The starting design was a 78-residue helical minibinder set against a histidine kinase/HSP90-like ATPase domain-containing protein from Bacteroidota. Structures and effects on binding alike came from computation, and none was measured in an experiment.

Target sequence: MKSYDVIINHKGNIDLAVIDSILLRLKNYIQDKQLDIVTRKRLYTLAVECLDNIYKHADNLEFHQDMFVEFPPRFIIEKIGEDYMIHTGNVIFEKNKEKITNKINKINSHDQNEINKLYKRALMHAEISDKGGAGLGLIVMARSTGQKIKYDFEKINDKFFYFAMQLTLKK

Starting binder sequence: MRETVEKLKILVKEDKEEFYKVLKELLIILAKEKKKGEESSLSKEDLKELDEAVDAFPMIWGRLPQDIRYLAYIVLDQ

In silico complex, binder last:
């Protein structure tokens, strides 16, 4: 029977202070469990990119804060056996559903060698600027896990969906 | 550039703001070299030591800003 541990289970608003708090808890877990450097870097990178993604979507909802009460952002890290599972959830505008779907499906159509090439190509085209490389988060996630991004949308109403992702970091 | 990497190894523990400044300046140079297909100004050993300094930062201070993170991905995460 595989072991099971909940490392992070956050439900609620995700602002910059909350992101820092979550990452501090993850840092403490990494240090307490003495994770090897490869696993530590991958897990921390995944967490940062996922939390930035949730934060970005929350920022886009600026005039719809009532949505956070009924459909709060979620960020969960679990350990199942030797594997780590990251679950995210957040509200998105309906108009963004197809764009997100197309981006994830394109990434998921690539095997590991292809995703490495896509990652390198995306970095080569990224603007070296104070803004950084917008839009690289999903590619970074896929490269870090070496696994397909699982996702789902649940319709809330005509304007909004609840977007869920699941990432698996296999040891 | 070896001296800059040694400076960063000290700064990561002692001065968050100066670490950011020195790191960002170095990473911009290295990222430009990489995008042009030029050889790196740093040896493989120095790049490894730079990677170790960057990796230590979140364990001491927290999340790197996104612009610095993505520069580091360009330079270090090959």
């Amino acid at each position: 029977m595989k072991s099971y541990d909940v490392i992070i289970n956050h439900k609620g608003n995700i602002d910059l202070a909350v992101i820092d708090s979550i990452l501090l808890r993850l840092k403490n877990y990494i240090q307490d469990k003495q994770l090897d450097i490869v696993t530590r870097k991958r897990l921390y990178t995944l967490a940062v990119e996922c939390l930035d993604n949730i934060y970005k979507h929350a920022d886009n909802l600026e005039f719809h804060q009532d949505m956070f009460v009924e459909f709060p952002p979620r960020f969960i890290i679990e350990k199942i056996g030797e594997d780590y599972m990251i679950h995210t959830g957040n509200v998105i505008f309906e108009k963004n559903k197809e764009k997100i779907t197309n981006k994830i499906n394109k990434i998921n159509s690539h095997d590991q060698n292809e995703i490495n090439k896509l990652y390198k190509r995306a970095l080569m085209h990224a603007e070296i600027s104070d803004k950084g490389g917008a839009g690289l988060g999903l590619i970074v996630m896929a490269r870090s896990t070496g696994q397909k991004i699982k996702y789902d949308f649940e319709k809330i109403n005509d304007k909004f969906f609840y977007f869920a992702m699941q990432l698996t970091l296999k040891k | 550039m070896r001296e800059t990497v040694e400076k960063l190894k000290i700064l990561v523990k002692e001065d968050k703001e100066e670490f950011y400044k020195v790191l960002k300046e170095l990473l911009i140079i290295l990222a430009k070299e990489k995008k042009k297909g030029e050889e790196s100004s740093l040896s493989k050993e120095d790049l490894k030591e730079l990677d170790e300094a960057v990796d230590a930062f979140p364990m001491i201070w927290g999340r790197l800003p996104q612009d610095i993170r993505y520069l580091a991905y360009i330079v270090l995460d090959q």

The binder lay across a mostly helical surface. On its third helix, Asp51 and Asp55 formed salt bridges with target Lys41 and Arg40, while Pro58 and Met59 rested against target Tyr44. In the following loop, Arg63 lay along target Ile19 and Leu23.

On the binder's fourth helix, Arg69 paired with target Glu49 and Asp52, Tyr70 and Tyr73 both hydrogen-bonded to that glutamate, and Ile74 met target Leu123. Just beyond, binder Asp77 reached target Tyr119 and Arg143. From the second helix, binder Lys35 touched target Met124 and Ile128.

Each trial altered the template, meaning the best design so far, and was compared with it.

## Trial 1: p.Lys35Glu and p.Arg63Lys

Together, p.Lys35Glu and p.Arg63Lys probably left the binder holding the target less tightly. Binder Glu35 kept the lysine's contact with target Met124 but lost Ile128 and a hydrogen bond to the backbone of Ala126. Binder Lys63 formed a salt bridge with target Asp20, giving up the arginine's packing against Ile19 and Leu23. Binder Met59 also lost its hold on target Lys27 and Tyr44. The new charge pair apparently did not repay these losses, although neither substitution could be blamed alone. The starting design remained the template.

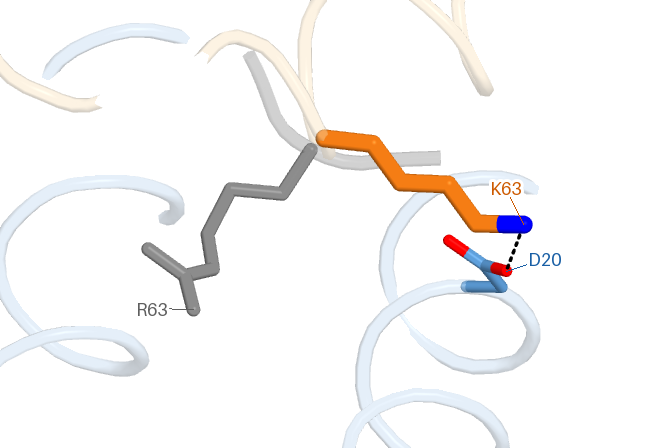
The p.Arg63Lys substitution near target Asp20, with the old binder laid onto the new pose, the old side chain in gray, the new one in orange and target residues in blue. Dashes in these pictures mark polar contacts in a single prediction; the text counts only contacts that most of the models share.

## Trial 2: p.Tyr70Arg and p.Asp77Ser

The predicted effect of p.Tyr70Arg with p.Asp77Ser on binding was strongly negative. Binder Tyr70 had hydrogen-bonded to target Glu49 while fitting against Gly132, Gly133 and Leu136. Binder Asp77 had supplied a hydrogen bond to target Tyr119 and a salt bridge to Arg143. The variant could not be placed reliably, so its contacts were unknown. Losing either a flat ring beside the glycines or a charge beside the arginine could have been responsible, and both substitutions were dropped.

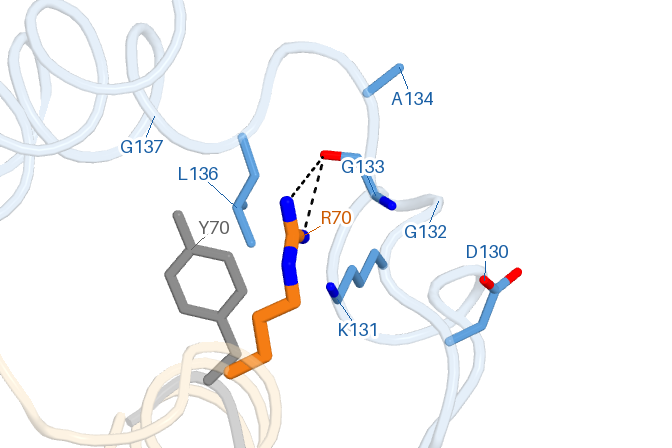
The p.Tyr70Arg substitution with target residues Asp130 to Ala134, Leu136 and Gly137.

## Trial 3: p.Pro58Val

For p.Pro58Val, the computed binding outlook was positive. Binder Val58 lay against target Tyr44, as the proline had. Elsewhere, binder Tyr73 gained contact with target Thr45, and binder Met59 slipped off Tyr44. These small shifts did not clearly explain the gain. Valine offers a compact nonpolar surface to an aromatic ring and restores the backbone NH that proline lacks, which may have suited the third helix. This variant became the template.

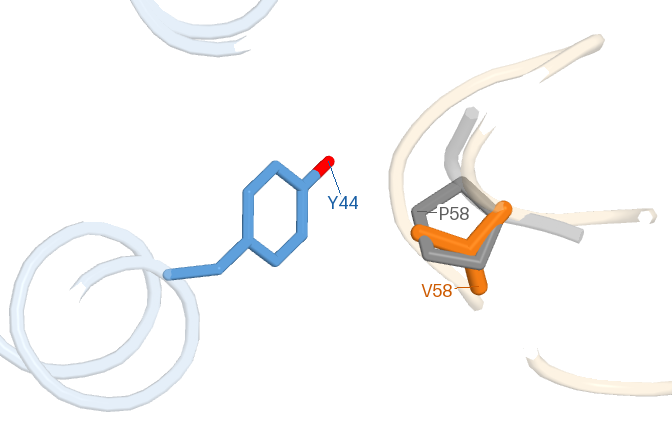
The p.Pro58Val substitution beside target Tyr44.

## Trial 4: p.Ile60Lys and p.Tyr73Ser

The variant carrying p.Ile60Lys and p.Tyr73Ser was predicted to be sharply affinity-lowering, and no trustworthy pose emerged. Binder Ile60 had only grazed target Lys27, whereas binder Tyr73 had contacted target Thr45, Leu123 and Val140 and hydrogen-bonded to Glu49. Serine retains a hydroxyl but is probably too short to span that site. The new lysine might also have been repelled by target Lys27, so the cause stayed unresolved. The template was unchanged.

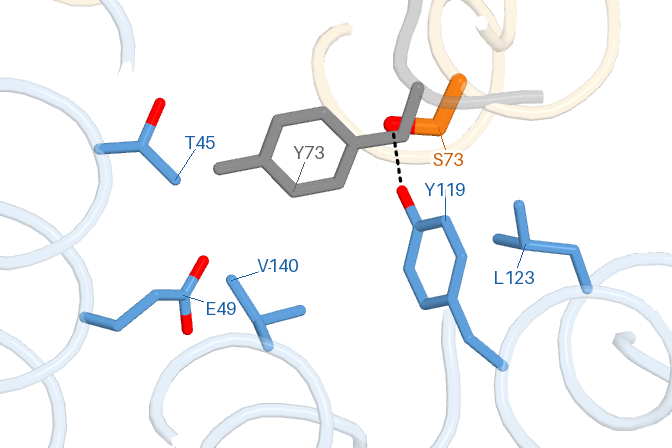
The p.Tyr73Ser substitution with target Thr45, Glu49, Tyr119, Leu123 and Val140.

## Trial 5: p.Tyr73Trp

The p.Tyr73Trp form of the binder was expected to grip the target far less tightly. It too lacked a dependable pose, and here a single substitution was responsible. Tryptophan is aromatic, but it is broader than tyrosine and holds its hydrogen-bond donor at a different angle. It may have been unable to fit among target Thr45, Leu123 and Val140 while reaching Glu49. The template kept Tyr73.

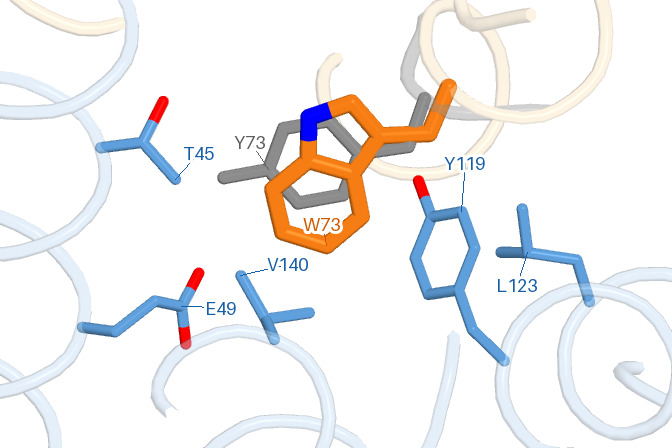
The p.Tyr73Trp substitution with target Thr45, Glu49, Tyr119, Leu123 and Val140.

## Trial 6: p.Lys24Met

Modelled affinity following p.Lys24Met turned out much lower, with no credible placement of the binder. Lys24, on the binder's second helix, had made only glancing contact with target Asp130. Methionine has similar length but no charge, so an attraction to the aspartate may have been lost. Such a marginal contact did not account for so large a drop. The lysine was retained.

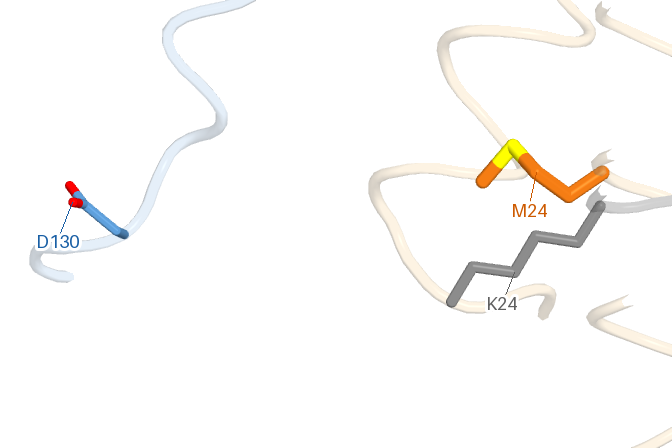
The p.Lys24Met substitution near target Asp130.

## Trial 7: p.Asp77Tyr

In the prediction, p.Asp77Tyr left the binder attached less tightly. Binder Asp77 had rested against target Tyr119, hydrogen-bonded to it and formed a salt bridge with Arg143. Tyr77 managed only a hydrogen bond involving the backbone with Tyr119. A neutral ring cannot replace a carboxylate in a charge pair, which plausibly explained the decline. The aspartate stayed in the template.

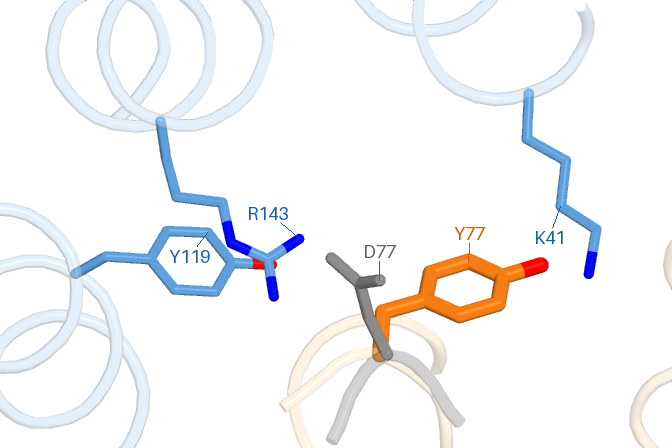
The p.Asp77Tyr substitution with target Lys41, Tyr119 and Arg143.

## Trial 8: p.Ile74Leu

The computed effect of p.Ile74Leu on binding was positive. Both side chains nestled against target Leu123 and Met124, and binder Arg63 actually lost a backbone hydrogen bond with target Tyr44, so the contacts offered no explanation. Leucine branches farther from the backbone than isoleucine and is generally more comfortable in a helix. It may have presented the same nonpolar bulk in a better shape. Leu74 joined Val58 in the template.

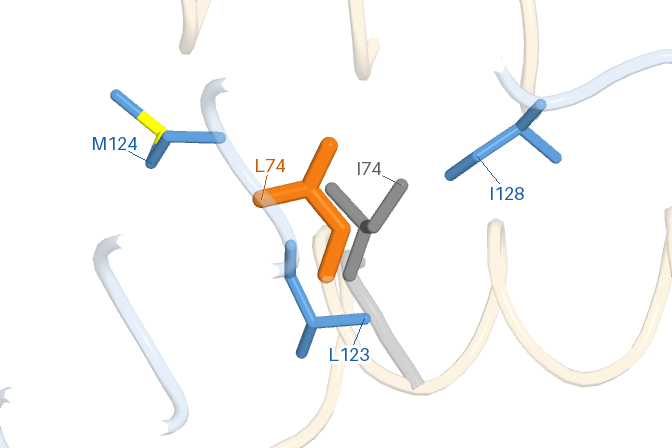
The p.Ile74Leu substitution with target Leu123, Met124 and Ile128.

## Trial 9: p.Arg63Ile

With p.Arg63Ile, the predicted binding outlook was strongly negative. In this template, binder Arg63 lay along target Ile19 and Leu23 and ended in a salt bridge with Asp20. Ile63 lost these partners and touched target Val48 instead, while binder Lys24 lost a salt bridge with target Asp130. The site seemed to want both a long stalk for packing and a charged tip, a reading consistent with the lysine of trial 1, which kept the charge but lost the nonpolar partners. Arginine was kept.

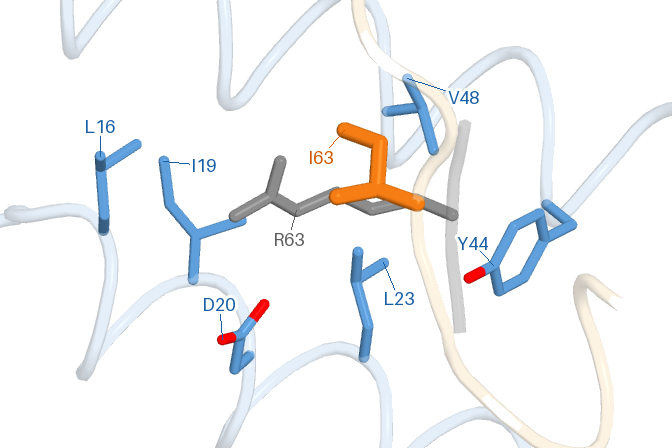
The p.Arg63Ile substitution with target Leu16, Ile19, Asp20, Leu23, Tyr44 and Val48.

## Trial 10: p.Tyr73Arg

Variant p.Tyr73Arg was classed by the calculation as roughly affinity-preserving. Binder Arg73 turned the tyrosine's hydrogen bond with target Glu49 into a salt bridge, kept contact with Leu123 and Val140, and added Tyr119. Meanwhile, binder Tyr70 lost its own hydrogen bond to target Glu49. Long and flexible, arginine could apparently combine packing with polar reach where the bulkier tryptophan could not. With no clear advantage, it was not adopted.

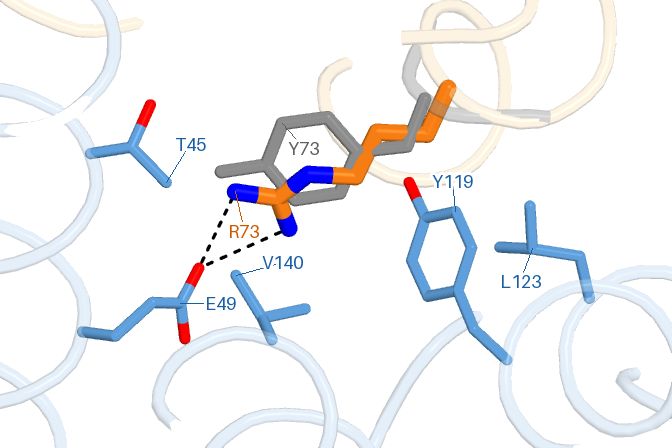
The p.Tyr73Arg substitution with target Thr45, Glu49, Tyr119, Leu123 and Val140.

## Trial 11: p.Gly62Arg

The p.Gly62Arg form was modelled as gripping the target much less tightly. Gly62, in the binder loop after the third helix, had hydrogen-bonded through its backbone to target Tyr44. Arg62 lost that bond and formed a salt bridge with target Asp20. Binder Val58 also left target Tyr44, although binder Met59 returned to it, and binder Lys24 and Lys35 lost target Asp130 and Met124, respectively. Glycine's small size and backbone freedom may have let the loop sit close, a benefit the new salt bridge could not replace. The template kept Gly62.

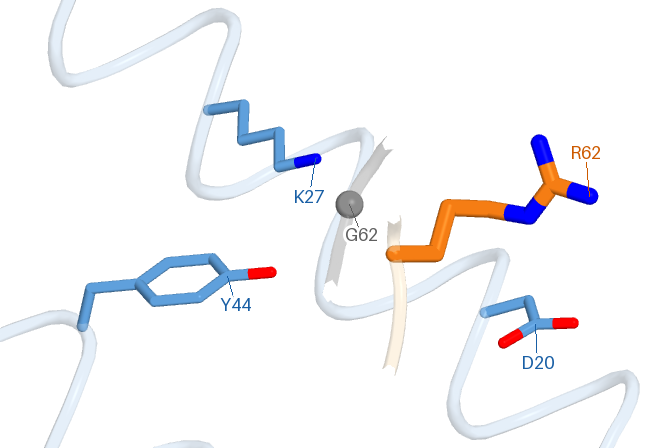
The p.Gly62Arg substitution with target Asp20, Lys27 and Tyr44.

## Trial 12: p.Asp67Gly

Predicted affinity following p.Asp67Gly was essentially unchanged. Asp67, early in the binder's fourth helix, had touched target Ser129 and Asp130, placing like charges close together. Gly67 removed that repulsion and made a backbone-to-backbone hydrogen bond with target Asp130, while binder Ile28 and Ala31 gained contact with target Ile128. The lost side-chain packing and glycine's poor helix preference may have offset these gains. The substitution was not carried forward.

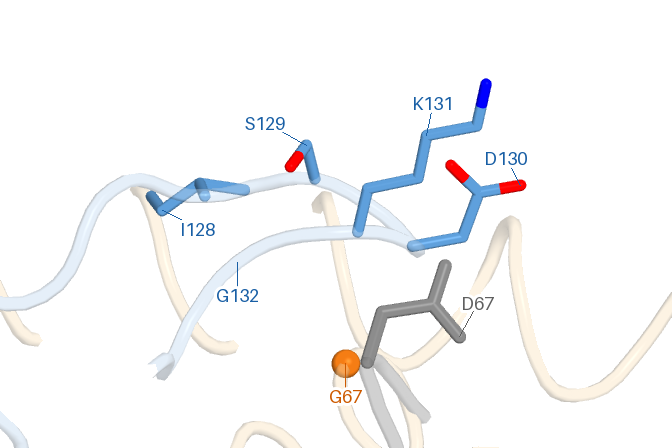
The p.Asp67Gly substitution with target Ile128, Ser129, Asp130, Lys131 and Gly132.

## Trial 13: p.Tyr70Phe and p.Leu74Gln

Combining p.Tyr70Phe and p.Leu74Gln probably left the binder holding the target far less tightly, and its position became uncertain. Binder Tyr70 had hydrogen-bonded to target Glu49 and contacted Ile128, Gly133 and Leu136. Phenylalanine kept the ring but lacked the hydroxyl. At binder position 74, glutamine brought a polar amide where leucine had met target Leu123 and Met124. Either change could have been costly, and neither was kept.

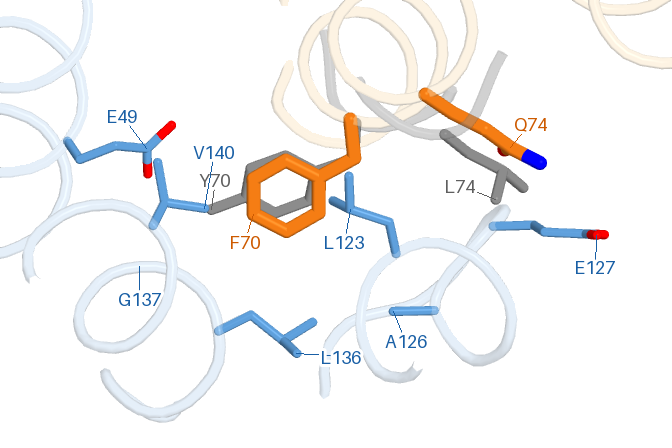
The p.Tyr70Phe and p.Leu74Gln substitutions with target Glu49, Leu123, Ala126, Glu127, Leu136, Gly137 and Val140.

## Trial 14: p.Asp67Glu

The expected effect of p.Asp67Glu on binding was about neutral. Binder Glu67 lost the aspartate's packing against target Ser129 and Asp130, yet its negative charge stayed near Asp130. Binder Lys24 also lost its salt bridge to that target residue. Together with the glycine result, this suggested that position 67 contributed little on balance. The template retained Asp67.

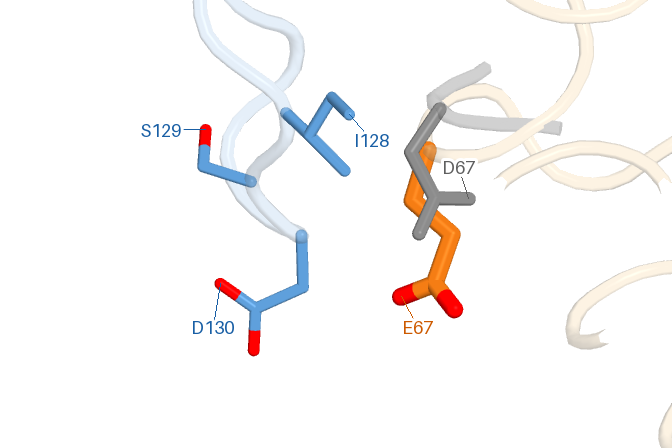
The p.Asp67Glu substitution with target Ile128, Ser129 and Asp130.

## Trial 15: p.Lys34Met and p.Lys35Ile

For p.Lys34Met with p.Lys35Ile, the modelled binding outlook was positive. Binder Lys34 had brushed target Met124, and binder Lys35 had rested against it. Their replacements made only light contact, Met34 with target Lys120 and Ile35 with Lys120 and Met124. Removing positive charge near target Lys120 may have helped.

The interface also shifted elsewhere. Binder Arg63 exchanged target Ile19 for Val48 and regained a backbone hydrogen bond with Tyr44, while binder Tyr70 gained one with target Tyr119. Binder Lys24 lost its salt bridge to target Asp130. Neither substitution could be credited alone, and both entered the template.

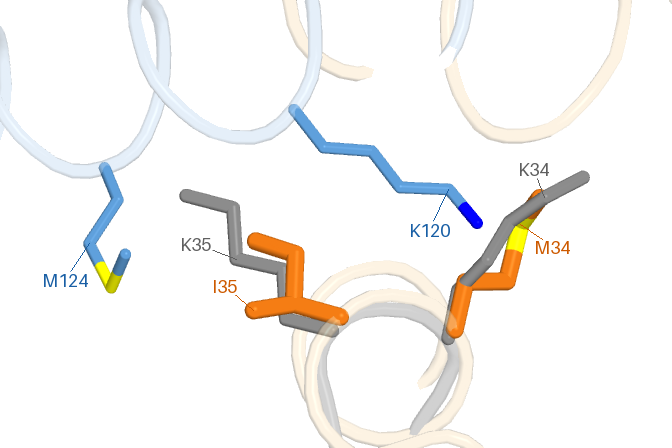
The p.Lys35Ile and p.Lys34Met substitutions with target Lys120 and Met124, the old binder laid onto the new pose.

## The resulting design

The best design overall carried p.Lys34Met, p.Lys35Ile, p.Pro58Val and p.Ile74Leu. It was predicted to bind far better than the start, and its interface was modelled with confidence.

Final binder sequence: MRETVEKLKILVKEDKEEFYKVLKELLIILAKEMIKGEESSLSKEDLKELDEAVDAFVMIWGRLPQDIRYLAYLVLDQ

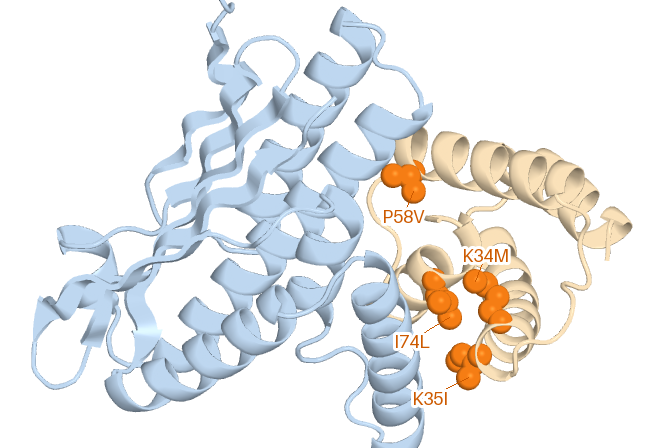
The whole final complex, with the target in pale blue, the binder in pale orange and side chains differing from the start as orange spheres.

## What the target wanted from a binder

The predictions favored a fourth helix that combined nonpolar packing with polar groups directed at target Glu49. Binder Arg69 paired with that glutamate and target Asp52, and binder Tyr70 and Tyr73 hydrogen-bonded to it while covering target Leu136 and Val140 between them. Position 73 accepted tyrosine or arginine, whereas position 70 was only ever altered alongside another residue. Leucine was preferred at position 74, beside target Leu123.

Around this core, the models favored valine at binder position 58 against target Tyr44, glycine at 62, and arginine at 63 to reach target Asp20 and Leu23. Aspartate suited position 77, which finally paired with target Lys41. Binder Asp51 and Asp55 also met the basic patch of target Lys41 and Arg40, but were never varied. Methionine and isoleucine were favored as a pair at binder positions 34 and 35, and position 67 was tolerant.

The predictions argued against tryptophan at 73, arginine at 62, isoleucine at 63, and replacing the charge at 24 with methionine or at 77 with tyrosine. They favored modest nonpolar adjustments that preserved the polar anchors over new salt bridges gained at the expense of existing packing.